# Nanobody variants against RNA polymerase sigma70 factor

The target is the RNA polymerase sigma70 factor from Streptomycetaceae.

Target sequence: MLVRRHGPVLLRLAEQLLGSAAEAEDAVQEALVSAWRRLPEFRREAAFGSWMYRIVTNRCLNVLRARRPLTPLEAVAEPAAPESTASPERAAVTGAAVHALHEALSGLSPEQRACWVLREFHDLSYEDIAKTVGISQQAVRGRIFRARRALTEAMAAWR

Starting nanobody, numbered sequentially along the chain: DVQLVESGGGLVQPGGSLRLSCAASGFISSISKMGWFRQAPGKEREFIGAILIGSGLIFYAVSEKGRFTISRDNSKNTLYLQMNSLRPEDTAVYYCAARLSFESSSEGYDYWGQGTLVTVSS

The two are predicted to dock like this:
Amino acid sequence: MLVRRHGPVLLRLAEQLLGSAAEAEDAVQEALVSAWRRLPEFRREAAFGSWMYRIVTNRCLNVLRARRPLTPLEAVAEPAAPESTASPERAAVTGAAVHALHEALSGLSPEQRACWVLREFHDLSYEDIAKTVGISQQAVRGRIFRARRALTEAMAAWR
Amino acid sequence: DVQLVESGGGLVQPGGSLRLSCAASGFISSISKMGWFRQAPGKEREFIGAILIGSGLIFYAVSEKGRFTISRDNSKNTLYLQMNSLRPEDTAVYYCAARLSFESSSEGYDYWGQGTLVTVSS
């Protein structure tokens, strides 16, 4: 089932964008319902994965835009290597770094956050990000540049 | 111009461990991201994880089950991949990759190493 193959990645994307596991689950569920209704459109789109990235990202952008002020940040747990022998140093840095990351991300516009997450964590090309977010490639470059600067400054103070 | 050289691959028994290294040299001040990938015979290249150089943030592929740990030695410009509890399906060529901060390409990474072979077999 295509949804099972992409579900974990889409959930991670939504968690990275929304900063809340509960909201991310809701967003992915809504995106899946929307995708089911739009299956005929799939035949005209790129690969199913790219199409689902677009639907999930747009749902998350709508959630972010509907929030009043972007605050208080809930920690998004990257699946820390729970069964691995992850070093105590790795686990400690990951937890604190995730919190700092989400505070810094809350200061970005929804589009800046989406562009940055899609580029840095998911390696989408500027062209694919532009299609996903619905802006020009030049605008994508500008948003990523500003996001990188803001996050580097925020994370440098934390480190 | 950036050069990446992987080392530390070899033959290991199932359940064993290996530590891969990727030494970066050349115009390294422009590197914004470094990552680890692998490619098993007949398979597509698979992302493992990466570090964002500016922030120090490390992240892993969703499929990664916590057996691998990425770290970096800033003083030596070396990226590491610690692999534990190795299984035969981890047999692959492991690649290091780097992305420049000014990115001239639409692809995710600008420079790639030659790769180091890891074989997990009894």
């Amino acid at each position: 089932m295509l949804v099972r193959r992409h579900g974990p990645v889409l959930l991670r994307l939504a968690e990275q964008l929304l900063g809340s596991a509960a909201e991310a689950e809701d967003a992915v569920q809504e995106a899946l319902v929307s995708a089911w209704r739009r299956l005929p459109e799939f035949r005209r789109e790129a690969a199913f994965g790219s199409w689902m990235y677009r639907i999930v990202t747009n749902r998350c952008l709508n959630v972010l835009r509907a929030r009043r002020p972007l605050t208080p940040l809930e920690a998004v747990a990257e699946p820390a290597a729970p069964e691995s022998t992850a070093s105590p140093e790795r686990a400690a840095v990951t937890g604190a770094a995730v919190h700092a990351l989400h505070e810094a991300l809350s200061g970005l516009s929804p589009e800046q956050r989406a562009c940055w997450v899609l580029r840095e964590f998911h390696d989408l090309s500027y062209e694919d990000i532009a299609k996903t977010v619905g802006i020009s490639q030049q605008a994508v470059r500008g948003r990523i540049f500003r996001a990188r600067r803001a996050l580097t400054e925020a994370m440098a103070a934390w480190r | 111009d950036v050069q990446l050289v992987e080392s530390g691959g070899g033959l290991v028994q199932p359940g064993g461990s290996l530590r891969l290294s990727c030494a970066a040299s050349g115009f390294i001040s422009s590197i914004s991201k470094m990552g680890w990938f692998r490619q098993a015979p007949g398979k597509e290249r698979e992302f493992i994880g990466a570090i964002l150089i500016g922030s120090g943030l490390i992240f892993y592929a969703v499929s990664e089950k916590g057996r691998f740990t990425i770290s970096r030695d800033n003083s030596k410009n070396t990226l590491y991949l610690q692999m534990n509890s190795l299984r035969p399906e981890d047999t692959a060529v492991y690649y290091c990759a780097a992305r420049l901060s000014f990115e001239s390409s639409s692809e995710g990474y600008d420079y790639w190493g030659q790769g180091t072979l890891v074989t997990v077999s009894s």

All structures are computed, and the effects on binding are predicted from them rather than measured.

## 1. Ser55 to Gly

The Ser55 to Gly variant is predicted to bind far more weakly than its parent, the starting design. Ser55, in CDR2, rests against the target's Met155, and with glycine there the nanobody cannot be placed reliably. This suggests the site needs a side chain, and serine stays.

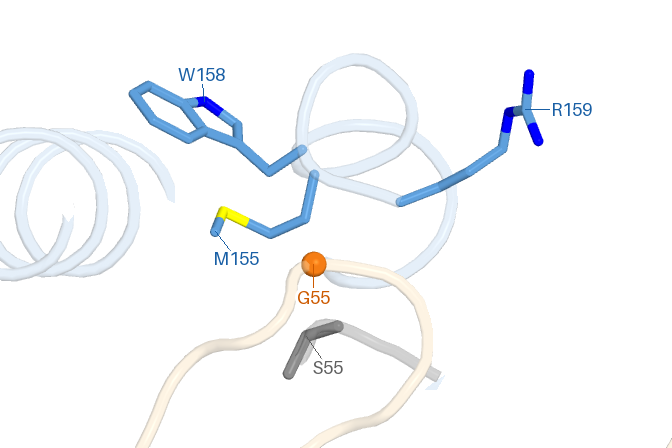
Ser55 to Gly, with the old side chain in gray, the new residue in orange and target Met155, Trp158 and Arg159 in blue. Throughout, dashed lines are the polar contacts of just the one model drawn; the description keeps to bonds found in a majority of the models.

## 2. Ser55 to Ile

Built from the same parent, Ser55 to Ile is predicted to be much the stronger binder. Isoleucine keeps the contact with target Met155 and also reaches Trp116 and Leu151, probably filling a hydrophobic patch that serine is too small and polar to cover. Elsewhere, binder Leu52 meets target Phe121, binder Ser106 gains a backbone hydrogen bond to target Arg119, and binder Leu57 leaves target Leu101. This becomes the parent.

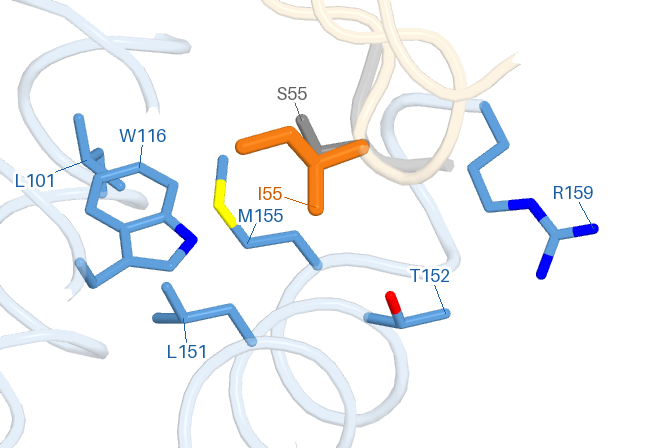
Ser55 to Ile among target Leu101, Trp116, Leu151 and Met155.

## 3. Ser106 to Asn

Ser106 to Asn leaves predicted binding essentially unaffected. This CDR3 position loses its backbone hydrogen bond to target Arg119, and asparagine finds no lasting partner, so the bond seems dispensable in this parent. Serine is retained.

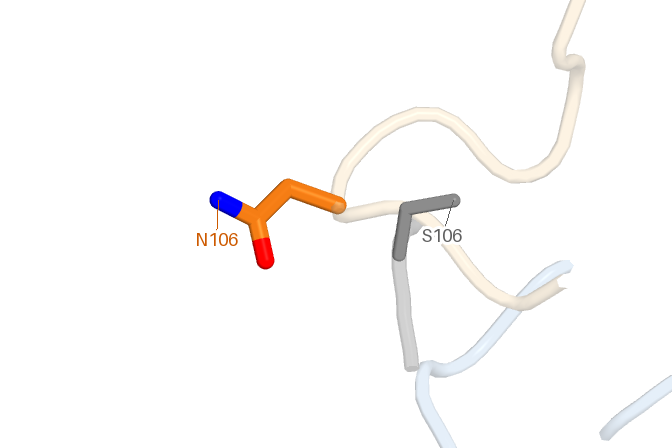
Ser106 to Asn, with the parent superposed on the new pose.

## 4. Arg99 to Asn

With Arg99 to Asn, predicted affinity is far lower than the parent's. Arg99, in CDR3, forms salt bridges with target Glu120 and Asp123, and lies against target Arg119, hydrogen-bonding to its backbone. These interactions apparently outweigh repulsion from the target's Arg119 and Arg148. The shorter, neutral asparagine yields no dependable pose and is dropped.

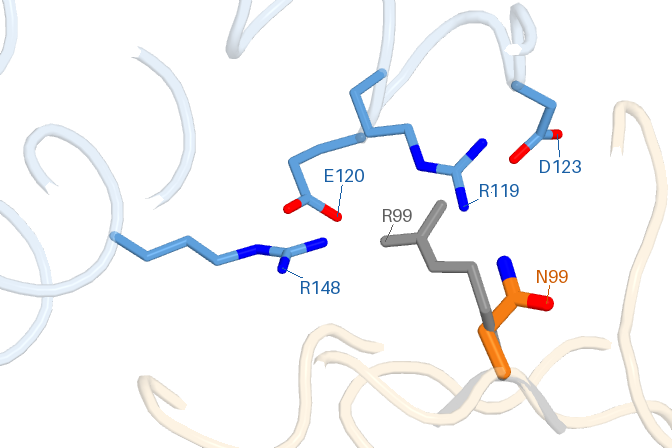
Arg99 to Asn, overlaid on the parent's pose beside target Arg119, Glu120, Asp123 and Arg148.

## 5. Arg99 to Gly

For Arg99 to Gly, the binding prediction is strongly unfavorable. Again no convincing complex emerges. Both replacements remove the long, positive side chain that reaches target Glu120 and Asp123, which is the likely common cause. Arg99 stays.

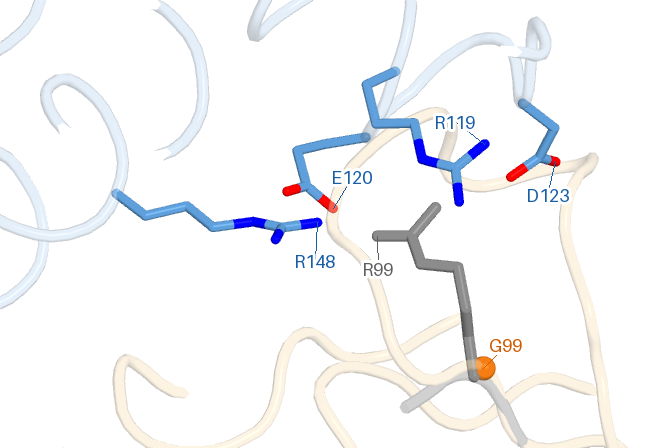
Arg99 to Gly, overlaid on the parent's pose beside target Arg119, Glu120, Asp123 and Arg148.

## 6. Gly56 to Glu, Phe59 to Arg and Gly108 to Arg

Computationally, the nanobody carrying Gly56 to Glu, Phe59 to Arg and Gly108 to Arg binds far worse than the parent. Glu56 in CDR2 gains a salt bridge to target Arg159, Arg108 in CDR3 pairs with target Asp123, and Arg59 in CDR2 still lies against target Phe121. However, the pose shifts: framework Tyr60 loses its hydrogen bond to target Arg12, and framework Val62 comes off target Pro8 and Arg12. New salt bridges do not guarantee a better interface. No single change can be blamed, and none is kept.

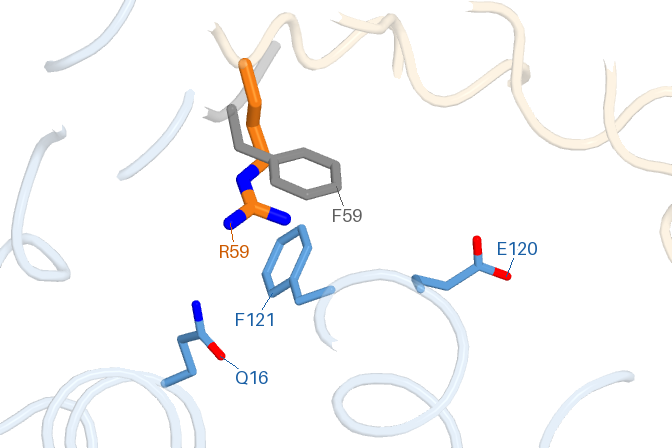
Phe59 to Arg beside target Gln16, Glu120 and Phe121.

## 7. Ser101 to Ala, Phe102 to Met and Tyr109 to His

The CDR3 variant with Ser101 to Ala, Phe102 to Met and Tyr109 to His is predicted to bind much like the parent. Position 101 gives up a backbone hydrogen bond to target Arg148. Positions 102 and 109 only graze target Arg141 and Asp123, respectively, before and after, which may explain the tolerance. The parent stands.

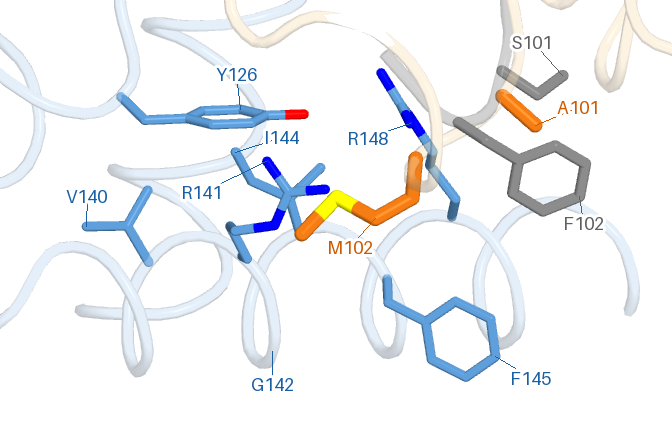
Phe102 to Met and Ser101 to Ala near target Tyr126, Arg141, Phe145 and Arg148.

## 8. Phe59 to Asn

Made from that same parent, Phe59 to Asn is predicted to be a far weaker binder. Asparagine still touches target Phe121 and adds hydrogen bonds to its backbone and to target Arg12, while binder Ile55 loses target Leu151. The polar bonds apparently cannot replace a large hydrophobic ring against Phe121, so phenylalanine stays.

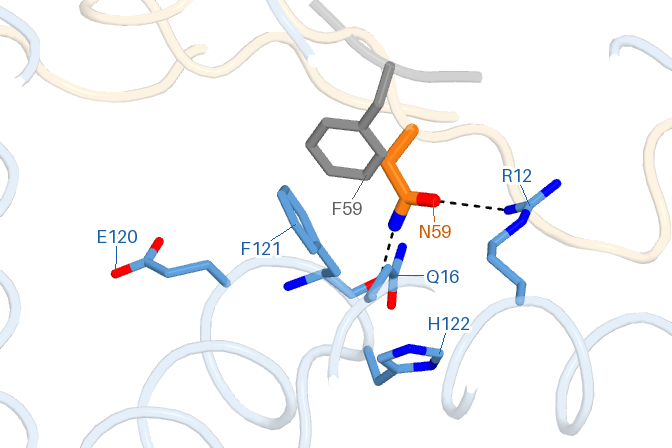
Phe59 to Asn with target Arg12, Gln16, Glu120 and Phe121.

## 9. Gly108 to Pro

Gly108 to Pro improves predicted binding. Glycine only brushes target Arg119 and Asp123, whereas proline sits against Asp123. Nearby in CDR3, Glu103 gains salt bridges to target Arg119 and Arg148 and a hydrogen bond to target Tyr126. Proline restricts the backbone and may hold the loop in a shape that suits these partners. Binder Leu52 loses target Phe121, and binder Ser101 its bond to target Arg148, but the variant becomes the parent.

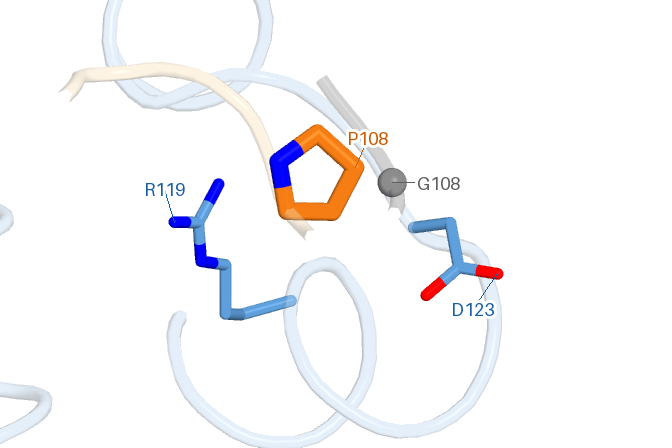
Gly108 to Pro beside target Arg119 and Asp123.

## 10. Phe59 to Leu

With Phe59 to Leu, predicted affinity is lower than the new parent's. Leucine still contacts target Phe121, and binder Tyr109 gains a hydrogen bond to target Asp123, so the contacts alone do not explain the loss. A flat aromatic ring may fit Phe121 better than a branched aliphatic chain. Phe59 is kept.

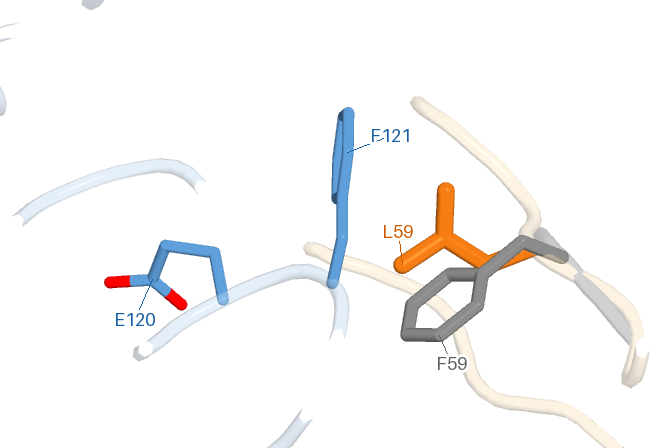
Phe59 to Leu beside target Glu120 and Phe121.

## 11. Lys33 to Asp

For Lys33 to Asp, the computed verdict on binding is strongly unfavorable. Lys33, in CDR1, forms a salt bridge with target Asp123 and hydrogen-bonds to the backbone of target Glu120. This acidic patch presumably repels aspartate, and the nanobody adopts a different pose, with Asp33 against target Thr94 and Val98. The change is dropped.

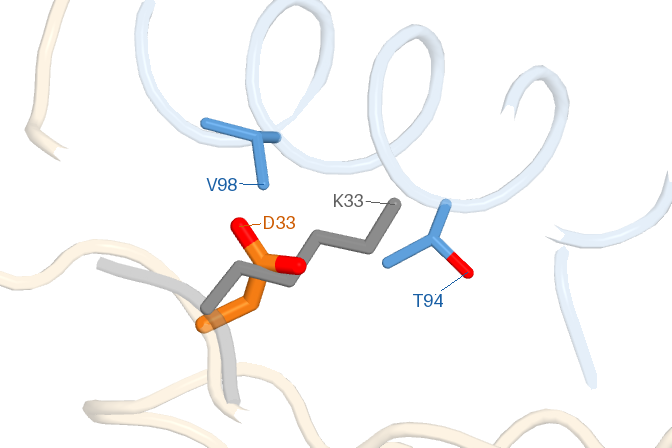
Lys33 to Asp near target Thr94 and Val98, with the parent superposed on the new pose.

## 12. Glu103 to Tyr

Computationally, the nanobody carrying Glu103 to Tyr binds less well than the parent. Glutamate's links to target Arg119, Arg148 and Tyr126 disappear, and tyrosine makes no persistent contact. Binder Ser106 also loses its hydrogen bonds to the target backbone at Tyr126 and Glu127. A new backbone bond from binder Ser105 to target Arg119 seems insufficient compensation, and Glu103 stays.

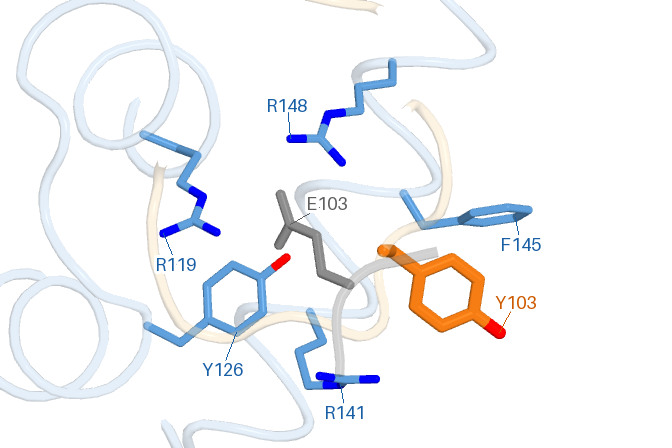
Glu103 to Tyr among target Arg119, Tyr126, Arg141 and Arg148.

## 13. Ile55 to Tyr, Gly56 to Asn and Leu57 to Tyr

The CDR2 variant with Ile55 to Tyr, Gly56 to Asn and Leu57 to Tyr is predicted to bind more strongly than the parent. Where Leu57 meets only target Phe121, Tyr57 also covers Ala97, Val98 and Leu101 on a target helix. Tyr55 keeps target Met155 and trades Trp116 for Leu151, while Asn56 just skims target Trp158. Binder Tyr109 gains a hydrogen bond to target Asp123, and binder Leu52 leaves target Glu120. Broader hydrophobic coverage is a plausible cause, though no change is tested alone. All three enter the new parent.

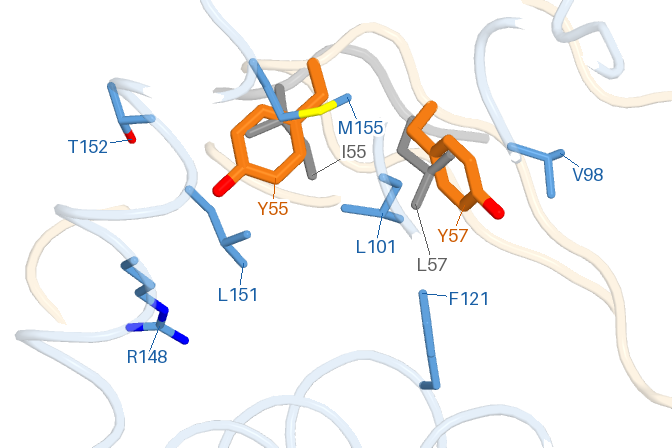
Ile55 to Tyr and Leu57 to Tyr with target Val98, Leu101, Phe121, Leu151 and Met155.

## 14. Ile28 to Thr

Built from this parent, Ile28 to Thr is predicted to bind about equally well. Neither residue at this CDR1 position engages the target consistently, which probably explains the indifference. Isoleucine remains.

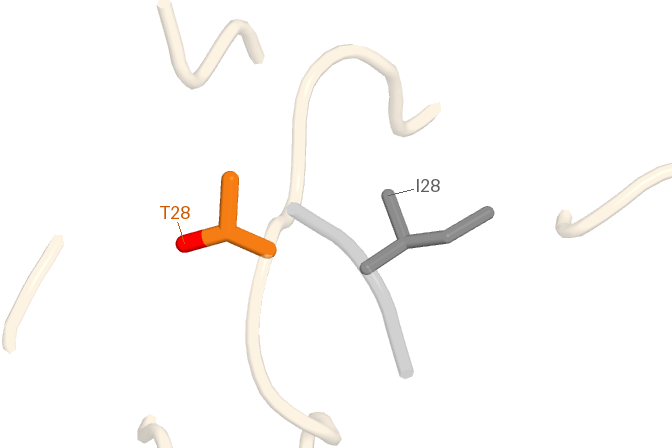
Ile28 to Thr, with the parent superposed on the new pose.

## 15. Glu103 to Leu

Glu103 to Leu gives much poorer predicted binding. Leucine can neither pair with target Arg119 and Arg148 nor hydrogen-bond to target Tyr126 through its side chain, and the pose becomes uncertain. Together with the tyrosine result, this suggests that negative charge matters here. Glutamate is retained.

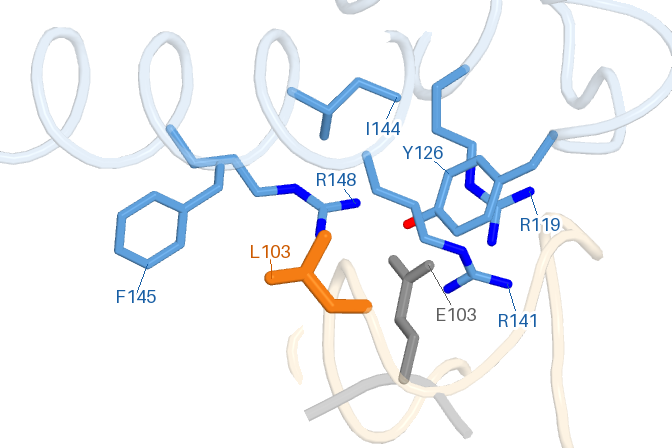
Glu103 to Leu, overlaid on the parent's pose near target Arg119, Tyr126 and Arg148.

## 16. Lys33 to Arg

With Lys33 to Arg, predicted affinity is far lower than the parent's. Arginine preserves the bonds to target Glu120 and Asp123, and binder Gly54, Tyr55 and Tyr60 gain contacts with target Arg159, Trp116 and Arg90, respectively. In CDR3, however, Ser106 loses hydrogen bonds to target Tyr126 and Glu127, and Tyr109 loses its bond to target Asp123. The bulkier guanidinium may disturb that loop, so charge alone seems insufficient. Lysine stays.

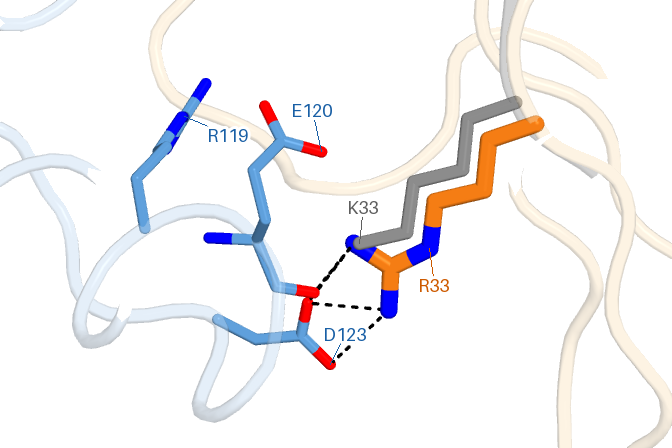
Lys33 to Arg beside target Arg119, Glu120 and Asp123.

## What this target wants from a binder

The best design comes from trial 13 and is predicted to bind far better than the start. It carries Ser55 to Tyr, Gly56 to Asn, Leu57 to Tyr and Gly108 to Pro.

Final sequence: DVQLVESGGGLVQPGGSLRLSCAASGFISSISKMGWFRQAPGKEREFIGAILIGYNYIFYAVSEKGRFTISRDNSKNTLYLQMNSLRPEDTAVYYCAARLSFESSSEPYDYWGQGTLVTVSS

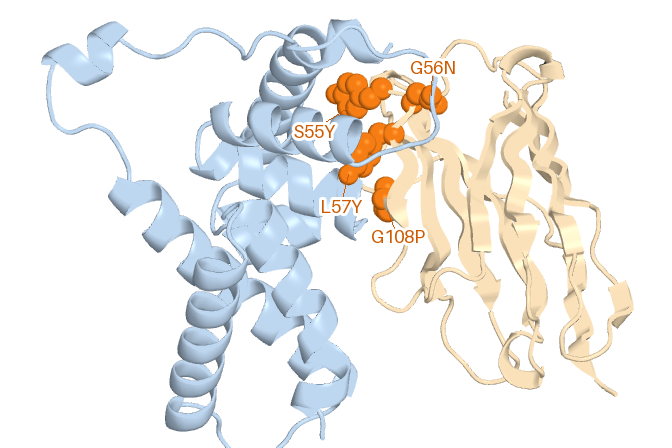
The final complex, with the target in pale blue, the binder in pale orange and side chains that differ from the start as orange spheres.

The predictions favor large hydrophobic or aromatic CDR2 side chains over the target's helical surface around Leu101, Phe121, Leu151 and Met155. That means phenylalanine at binder position 59, and either isoleucine at 55 or, better, Tyr55 together with Asn56 and Tyr57.

At the target's charged patch, they favor binder Lys33 and Arg99 facing Glu120 and Asp123, and binder Glu103 facing Arg119 and Arg148. Proline at binder position 108 helps, perhaps by steadying CDR3.

They disfavor glycine at binder position 55, removing the ring at 59, neutralizing 99 or 103, and either aspartate or arginine at 33. Added polar contacts appear to be a poor trade when hydrophobic packing or the framework's hold on target Arg12 is lost. The changes tried at binder positions 28, 101, 102, 106 and 109 are tolerated in their respective parents but bring no predicted gain.